# Tuning a nanobody against a Rieske protein

The target is a Rieske (2Fe-2S) protein from Halobacteriales.

Target sequence: MRRRDYAKALATVDGLTAVASLAAPLAGLQRVFEREYTGPVFGDGVPLVDAEGERIREDRLKNGEQITVFPELRPGIERAPTLLVRFPESDYGGDTEMAFTAGGYAAYSKICTHAGCMVANRKGDTWECPCHYGKFDPKSGASVVGGPAPRSLPQLPITVSSDGYLVATGDFEAPVGAGGG

Starting nanobody, numbered sequentially rather than by an antibody scheme: EVQLVESGGGVVQPGRSLRLSCAASGFFIRLAIMHWVRQAPGKGLEWIGNIDYMGNTDYNPSLKSLVTISRDDSTNTLYLQMNSLRAEDTAIYYCARESPMDLWIDPLEHLDSWGKGTLVTVSS

The two are predicted to dock like this:
Amino acid sequence: MRRRDYAKALATVDGLTAVASLAAPLAGLQRVFEREYTGPVFGDGVPLVDAEGERIREDRLKNGEQITVFPELRPGIERAPTLLVRFPESDYGGDTEMAFTAGGYAAYSKICTHAGCMVANRKGDTWECPCHYGKFDPKSGASVVGGPAPRSLPQLPITVSSDGYLVATGDFEAPVGAGGG
Amino acid sequence: EVQLVESGGGVVQPGRSLRLSCAASGFFIRLAIMHWVRQAPGKGLEWIGNIDYMGNTDYNPSLKSLVTISRDDSTNTLYLQMNSLRAEDTAIYYCARESPMDLWIDPLEHLDSWGKGTLVTVSS
Repeated sequence: MRRRDYAKALATVDGLTAVASLAAPLAGLQRVFEREYTGPVFGDGVPLVDAEGERIREDRLKNGEQITVFPELRPGIERAPTLLVRFPESDYGGDTEMAFTAGGYAAYSKICTHAGCMVANRKGDTWECPCHYGKFDPKSGASVVGGPAPRSLPQLPITVSSDGYLVATGDFEAPVGAGGG
Repeated sequence: EVQLVESGGGVVQPGRSLRLSCAASGFFIRLAIMHWVRQAPGKGLEWIGNIDYMGNTDYNPSLKSLVTISRDDSTNTLYLQMNSLRAEDTAIYYCARESPMDLWIDPLEHLDSWGKGTLVTVSS
């Protein structure tokens, strides 16, 4: 979803809600909608985009690099933040669903399965949630390797489109965030 | 092109409040984790706090009672509210975007885009 698409949605709601309160601006209403959205985060053919709204080309990352990405269709919904990482295919271990990877890319939800914090830290090739020290191994299905998380970060099935961009081929394999375990 | 421009600094008396702004362009601020950092004269960088994709904030424990971070997604602008200012709050204040890439060890190591800063001087 491009920046103009967000602006159109905000403008559509603006006239009704701006009359009600200066303390509840148009952006606040969009947050309520996005926090309450419970449908699919990704779907077949949905491109991955970065914070600039740009689709992710297949050559975007070198091995060892990662980036946070979002579903182009609904990038602002609560369950959207997604970690995209690239390693040599031979580096991936047994818990990684290799059918969900493409060209060394693997994608996992950024939302910690313990308490729903963002998995924001990386030490070497291990991810760490700063809230309660949950640790995940992206080379092995984002499986738990330390801390209190009850299960792996869900993996997103991806492929390279005919135009050379990363796209999802379905939604996350398991529920995003805390719960569901 | 990613750009961050801080404003709202200046000379302020102790005990007063001040709100700093950070205008962002080149990316959607709501799709980034944004930080405030300051540097007092002759000192190192001090992390103030951040705000995540959903608006949740986290703060340096030593500053938590004195500051509030917020943002306005419709104007792509980050804010820092500072209360009960003291002489030791004199510093250059920076906003910064958390890197979408790279290895992260602590908050200051994963900030890839910084503003030029705005000077706050707390003086009688």

Nothing here was measured at the bench: every structure and every outcome is a computer prediction.

Trial 1. The starting design is the first baseline, and the swaps are A32->S/I105->Y. In the binder's CDR1, A32 has no steady contact with the target, while I105 in CDR3 only grazes target R122. The variant is predicted to be affinity-enhancing and becomes the baseline. The pose shifts, Y105 hydrogen-bonds to the backbone of target G124, and S32 brushes target A51, while binder R30 loses its hydrogen bond to the backbone of target G76. Tyrosine's reach and polar tip may help, though the two swaps cannot be separated.

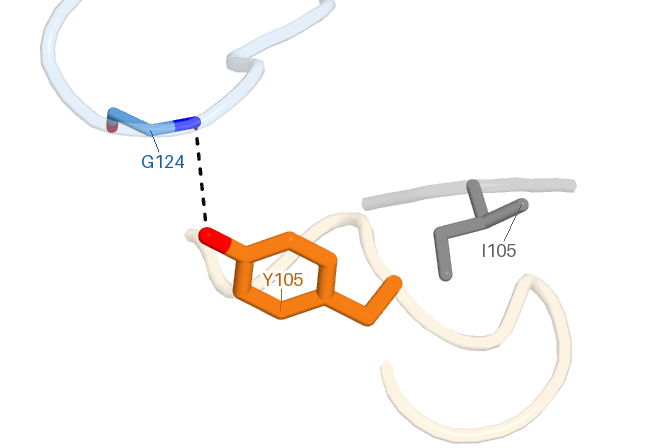
Binder swap I105->Y beside target G124, with the old side chain in gray, the new one in orange and the target in blue. Only one of the repeated predictions is pictured each time, with dashes for its possible hydrogen bonds; only those that persist from model to model count as bonds in the text.

Trial 2. R30->E/L31->V changes two neighbors in CDR1. R30 forms a salt bridge with target E34, and L31 rests against target A51, F70 and P75. The binder with these swaps is predicted to underperform the baseline by a wide margin. No reliable pose emerges, so there are no new contacts to inspect. Glutamate could repel target E34, and the shorter valine may fall short of the nonpolar patch that leucine covers.

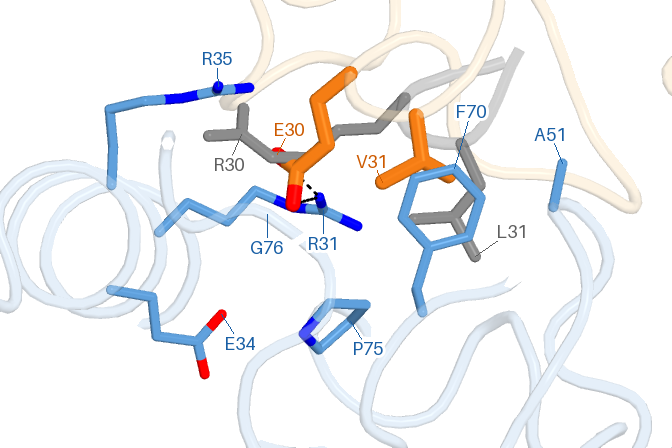
Binder swaps R30->E/L31->V, with target E34, A51, F70 and P75.

Trial 3. G26->E/Y53->S spans CDR1 and CDR2. G26 lightly touches target E52, while Y53 lies against target T68, F70, P81 and M118 and hydrogen-bonds to target K110. The predicted verdict on this variant: a severely impaired binder. It cannot be placed on the target with confidence. Serine keeps a hydroxyl but has neither tyrosine's ring nor its reach, and a new negative charge near target E52 may add to the cost.

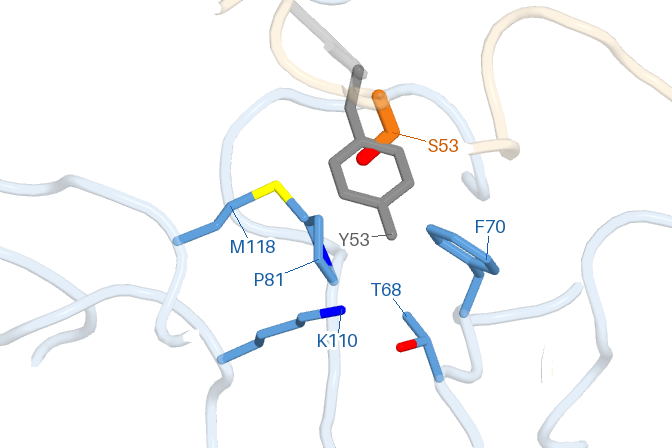
Binder swap Y53->S among target T68, F70, P81, K110 and M118.

Trial 4. L31->V/D102->W shortens the CDR1 leucine that meets target A51, F70 and P75, and enlarges the CDR3 aspartate that sits against target Q66. On evaluation, this binder is expected to bind far more weakly than the baseline. Its position on the target is uncertain. Valine at binder position 31 now features in two large losses, which casts suspicion on it, although each time it comes with another swap.

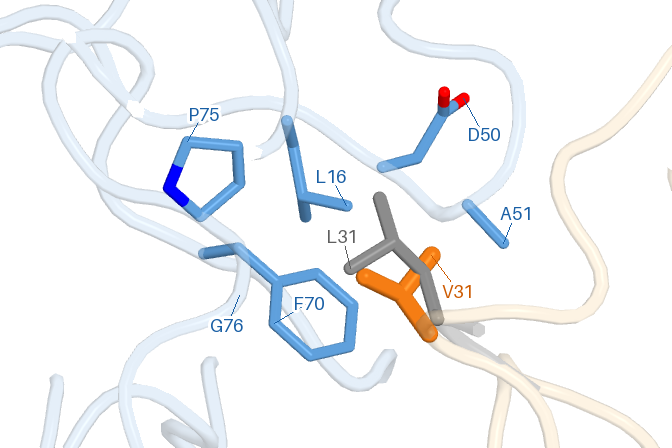
Binder swap L31->V overlaid on the earlier pose, near target A51, F70 and P75.

Trial 5. G26->K/G55->W gives side chains to two glycines. G26 in CDR1 skims target E52, and G55 in CDR2 has no lasting contact. Predicted binding after these swaps is better than that of the baseline, and both carry forward. In a shifted pose, W55 lies against target R31, K26 still only skims target E52, and binder W104 loses its contact with target N121. An aromatic ring can stack well on arginine, and lysine may suit the nearby negative charge, but this trial does not show which swap matters.

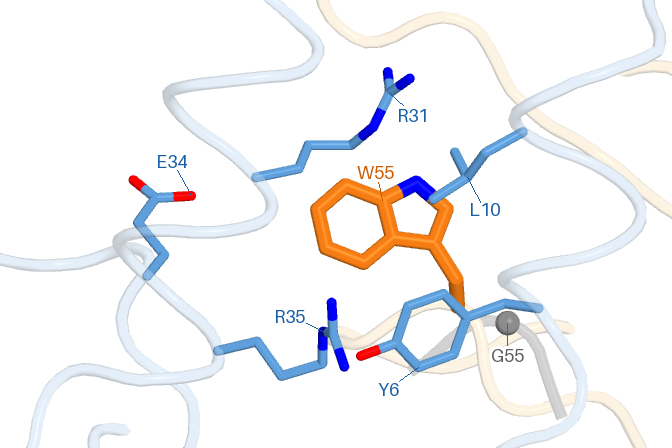
Binder swap G55->W, with target R31, E34 and R35.

Trial 6. Y53->I/W55->M replaces two aromatic residues in CDR2. Y53 contacts target F70, P81 and M118 and hydrogen-bonds to target K110, while W55 leans on target R31. For this variant, computed affinity is decreased relative to the baseline. I53 keeps target F70 and M118 but loses P81 and the K110 bond, whereas M55 still reaches target R31. The pose moves and several other contacts rearrange. The reduced footprint at binder position 53 seems the likelier cause.

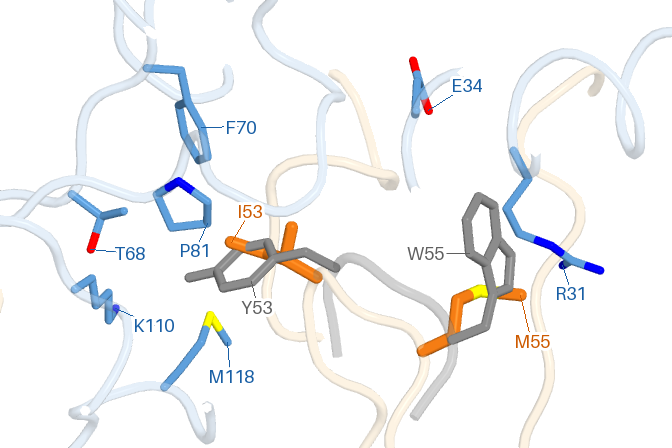
Binder swaps Y53->I/W55->M, with target R31, F70, P81, K110 and M118.

Trial 7. R30->N/Y53->S puts smaller polar residues in CDR1 and CDR2. In this baseline R30 only brushes target E34, P75 and G76, while Y53 engages target F70, P81, K110 and M118. The variant is predicted to be strongly affinity-lowering. N30 remains at the fringe, and S53 makes only faint contact with target P81 and M118. As the pose shifts, binder D52 and M54 move against target M118, apparently without making up the difference. Since R30 was touching so little, the missing tyrosine is the more plausible explanation.

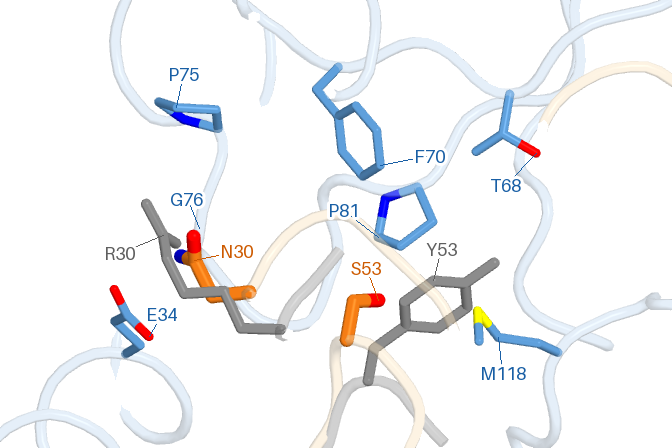
Binder swaps R30->N/Y53->S, with target E34, F70, G76, P81 and M118.

Trial 8. L31->E is a single swap of the CDR1 leucine that nestles against target A51, F70 and P75. The binder with L31->E is predicted to fall far short of the baseline. It finds no convincing pose, and here the loss belongs to one position. The patch is nonpolar, so a glutamate would probably have to shed water with no opposite charge to compensate.

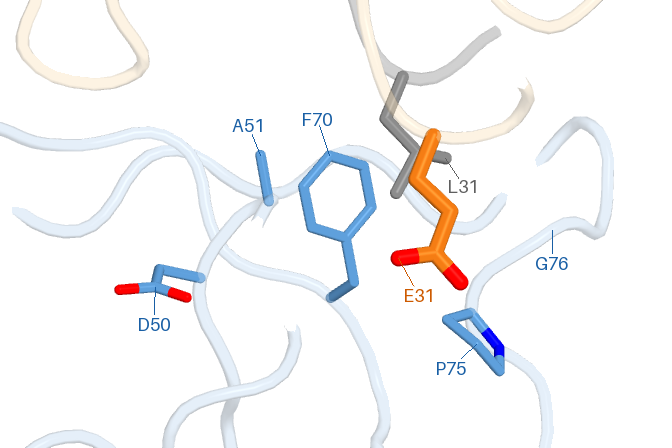
Binder swap L31->E, with target D50, A51, F70, P75 and G76.

Trial 9. W55->G/D102->G removes two side chains. W55 in CDR2 rests on target R31, and D102 in CDR3 on target Q66. The predicted verdict: a roughly equivalent binder, so the baseline stays. G55 has no steady contact, and G102 just grazes target Q66. Unless the two effects cancel, neither side chain seems to contribute much, which is a reason not to credit tryptophan alone for trial 5.

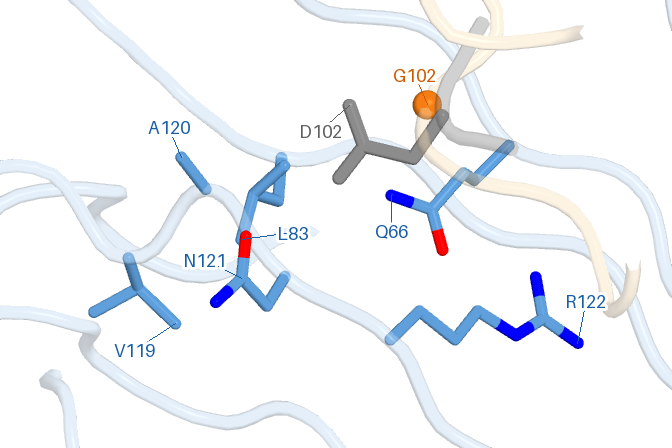
Binder swap D102->G, with target Q66, L83 and V119 through R122.

Trial 10. W55->G/Y105->D takes away the CDR2 ring that meets target R31 and also changes CDR3. There, Y105 runs along target A120, N121, R122 and K123 and hydrogen-bonds to the N121 backbone. On evaluation, this binder is expected to bind about as strongly as the baseline, which is kept. G55 again has no steady partner, and D105 only skims target R122 and K123. The contacts do not explain why so much can be lost at so little cost.

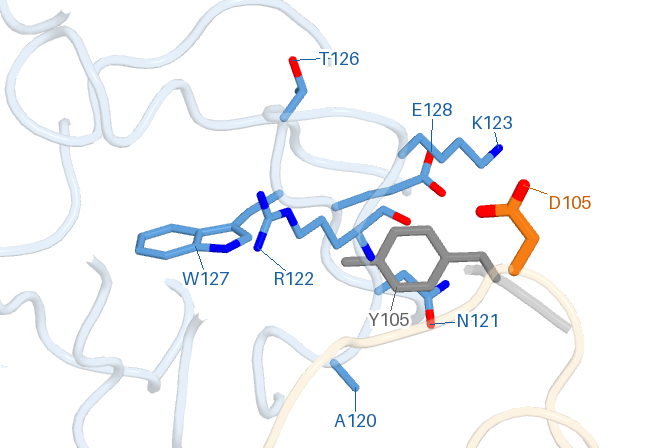
Binder swap Y105->D beside target A120, N121, R122 and K123.

Trial 11. F27->N/M101->R exchanges two hydrophobic residues for polar ones. F27 in CDR1 lies against target E52, and M101 in CDR3 against target E65 and I67. Predicted binding after these swaps is far worse than that of the baseline. No trustworthy pose results. Although arginine might have paired with target E65, it may be a poor neighbor for target I67, and asparagine lacks phenylalanine's broad face. Either swap could be responsible.

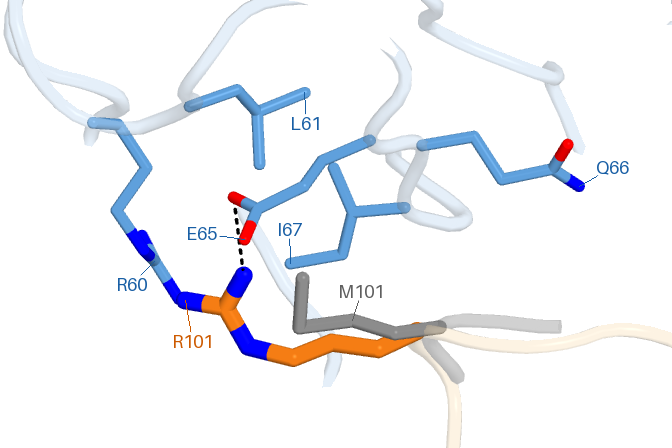
Binder swap M101->R, with target L61, E65, Q66 and I67.

Trial 12. W104->G removes a bulky CDR3 side chain that touches target K123 and G124. For this variant, computed affinity is greatly increased relative to the baseline, and it becomes the new baseline. G104 forms a backbone-to-backbone hydrogen bond with target A120. Next door, binder L103 gains contacts with target Q66 and L83, while binder M54 picks up target E34 and binder Y105 leaves target R122. Glycine's small size and flexibility probably let the loop settle closer than tryptophan allowed.

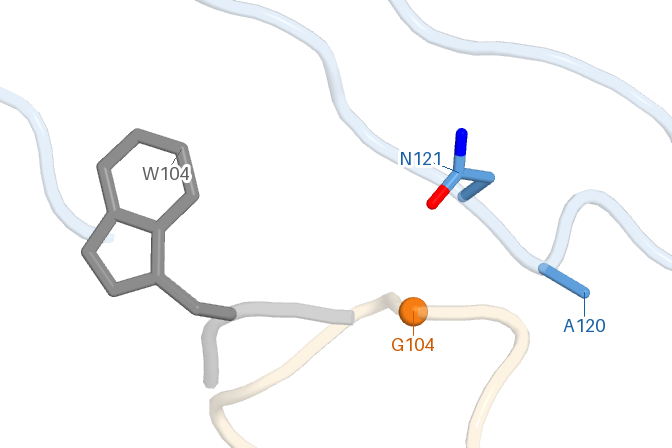
Binder swap W104->G, with the two designs overlaid beside target A120 and N121.

Trial 13. R97->N/G104->I changes two CDR3 positions. R97 forms a salt bridge with target E52, and G104 makes the backbone bond to target A120. The variant is predicted to be sharply affinity-lowering. It has no dependable placement on the target. Asparagine cannot supply the salt bridge's positive charge, and a branched isoleucine may push the loop away from target A120, but their shares of the loss are unknown.

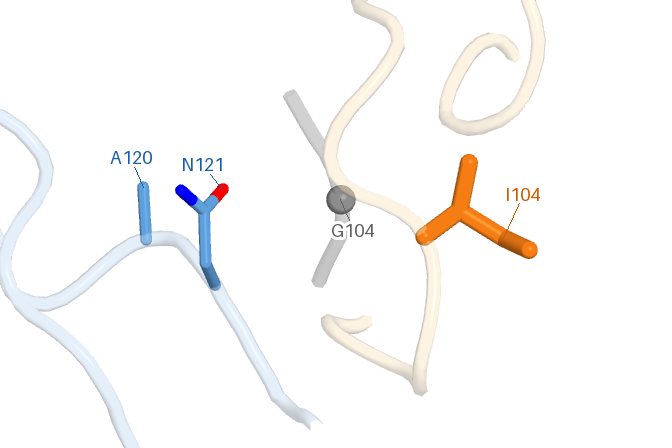
Binder swap G104->I beside target A120 and N121.

Trial 14. L31->Q/G104->V alters the CDR1 leucine on target A51, F70 and P75, along with the CDR3 glycine bonded to target A120. The binder with these swaps is predicted to underperform the baseline heavily. Again the pose is unresolved. Glutamine brings a polar amide to a nonpolar patch, and valine, like isoleucine, branches right beside the backbone. Both explanations fit the earlier trials, though neither is isolated here.

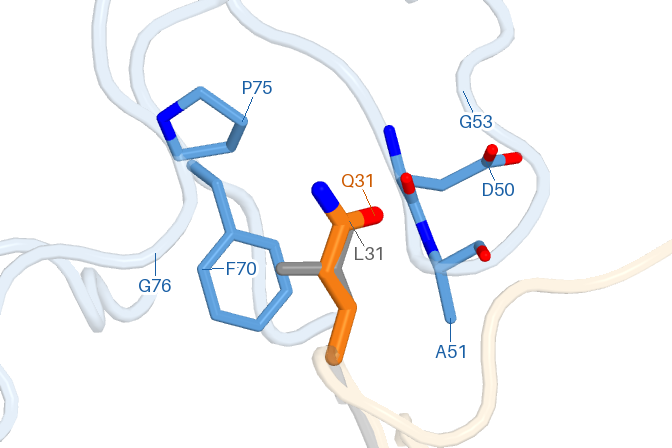
Binder swap L31->Q overlaid on the earlier pose, near target A51, F70 and P75.

Trial 15. D102->Y puts an aromatic ring in CDR3, where the aspartate now only brushes target Q66. The predicted verdict: an essentially equivalent binder, and the swap is not carried forward. Y102 touches target Q66 just as lightly. Elsewhere, binder P100 gains target I67, and binder M54 loses its contacts with target E34 and R35. Position 102 probably sits at the edge of the interface, which would also fit the glycine in trial 9.

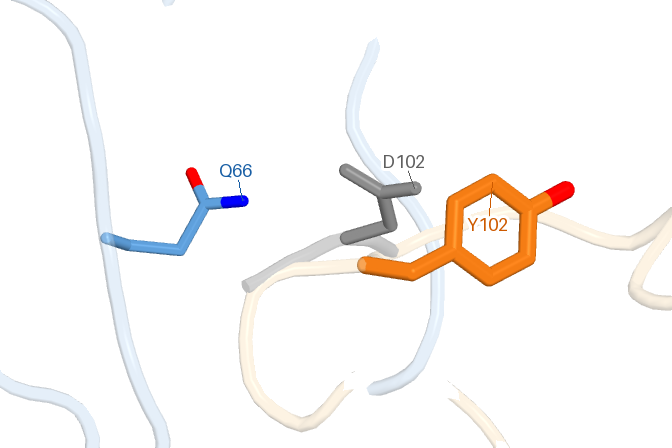
Binder swap D102->Y beside target Q66.

Trial 16. F28->Y/Y53->G adds a hydroxyl in CDR1 and removes a side chain in CDR2. F28 rests on target E52 and G53 and shares a backbone hydrogen bond with target A51. Binder Y53 covers target F70, P81 and M118 and bonds to target K110. On evaluation, this binder is expected to bind much more weakly than the baseline. Y28 keeps all of phenylalanine's contacts, but the new glycine retains only a faint touch on target M118, and binder M54 moves from target E34 and R35 to M118. Losing Y53 is the likely cause.

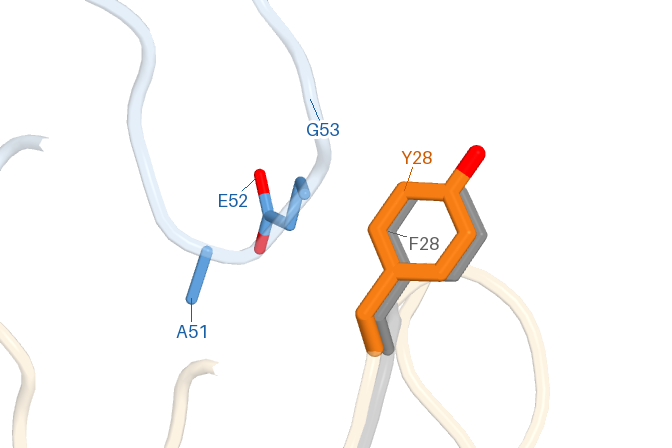
Binder swap F28->Y, with target A51, E52 and G53.

The best design overall comes from trial 12. It carries G26->K/A32->S/G55->W/W104->G/I105->Y, has a confidently modelled interface, and is predicted to bind far better than the start.

Final sequence: EVQLVESGGGVVQPGRSLRLSCAASKFFIRLSIMHWVRQAPGKGLEWIGNIDYMWNTDYNPSLKSLVTISRDDSTNTLYLQMNSLRAEDTAIYYCARESPMDLGYDPLEHLDSWGKGTLVTVSS

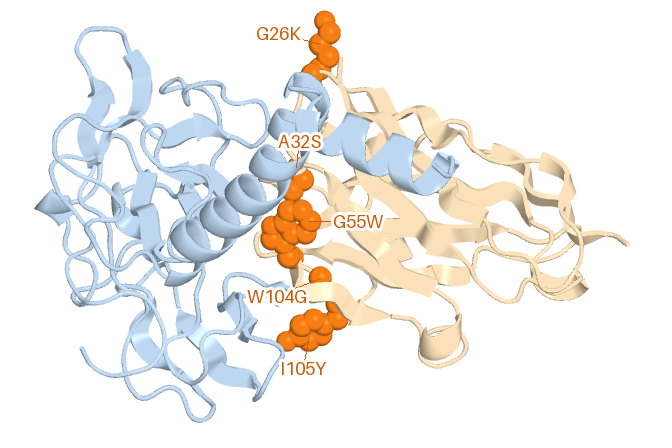
The whole final complex, with the target in pale blue, the binder in pale orange and the side chains that differ from the start as orange spheres.

What does this target want from a binder? The predictions favor leucine at binder position 31, against target A51, F70 and P75, and tyrosine at 53, where it covers target F70, P81 and M118 and hydrogen-bonds to target K110. Every variant that replaces either fares worse, although only L31->E is tested alone. The clearest gain is glycine at binder position 104, whose backbone pairs with target A120 while neighboring L103 settles among target Q66, L83, V119 and W127.

The predictions also favor keeping binder F27 and the positively charged R97 at target E52, and a hydrophobic M101 at target I67, though that evidence comes from paired swaps. Backbone hydrogen bonds from binder F28 to target A51 and from binder P100 to target T68 support the modelled interface. Binder positions 55 and 102 look more forgiving. So does 105 before glycine arrives at 104, but its final contacts, including hydrogen bonds to target E128 and the C129 backbone, are untested. The swaps to avoid in the binder are shorter, polar or charged residues at 31, loss of the ring at 53, and bulky or branched side chains at 104.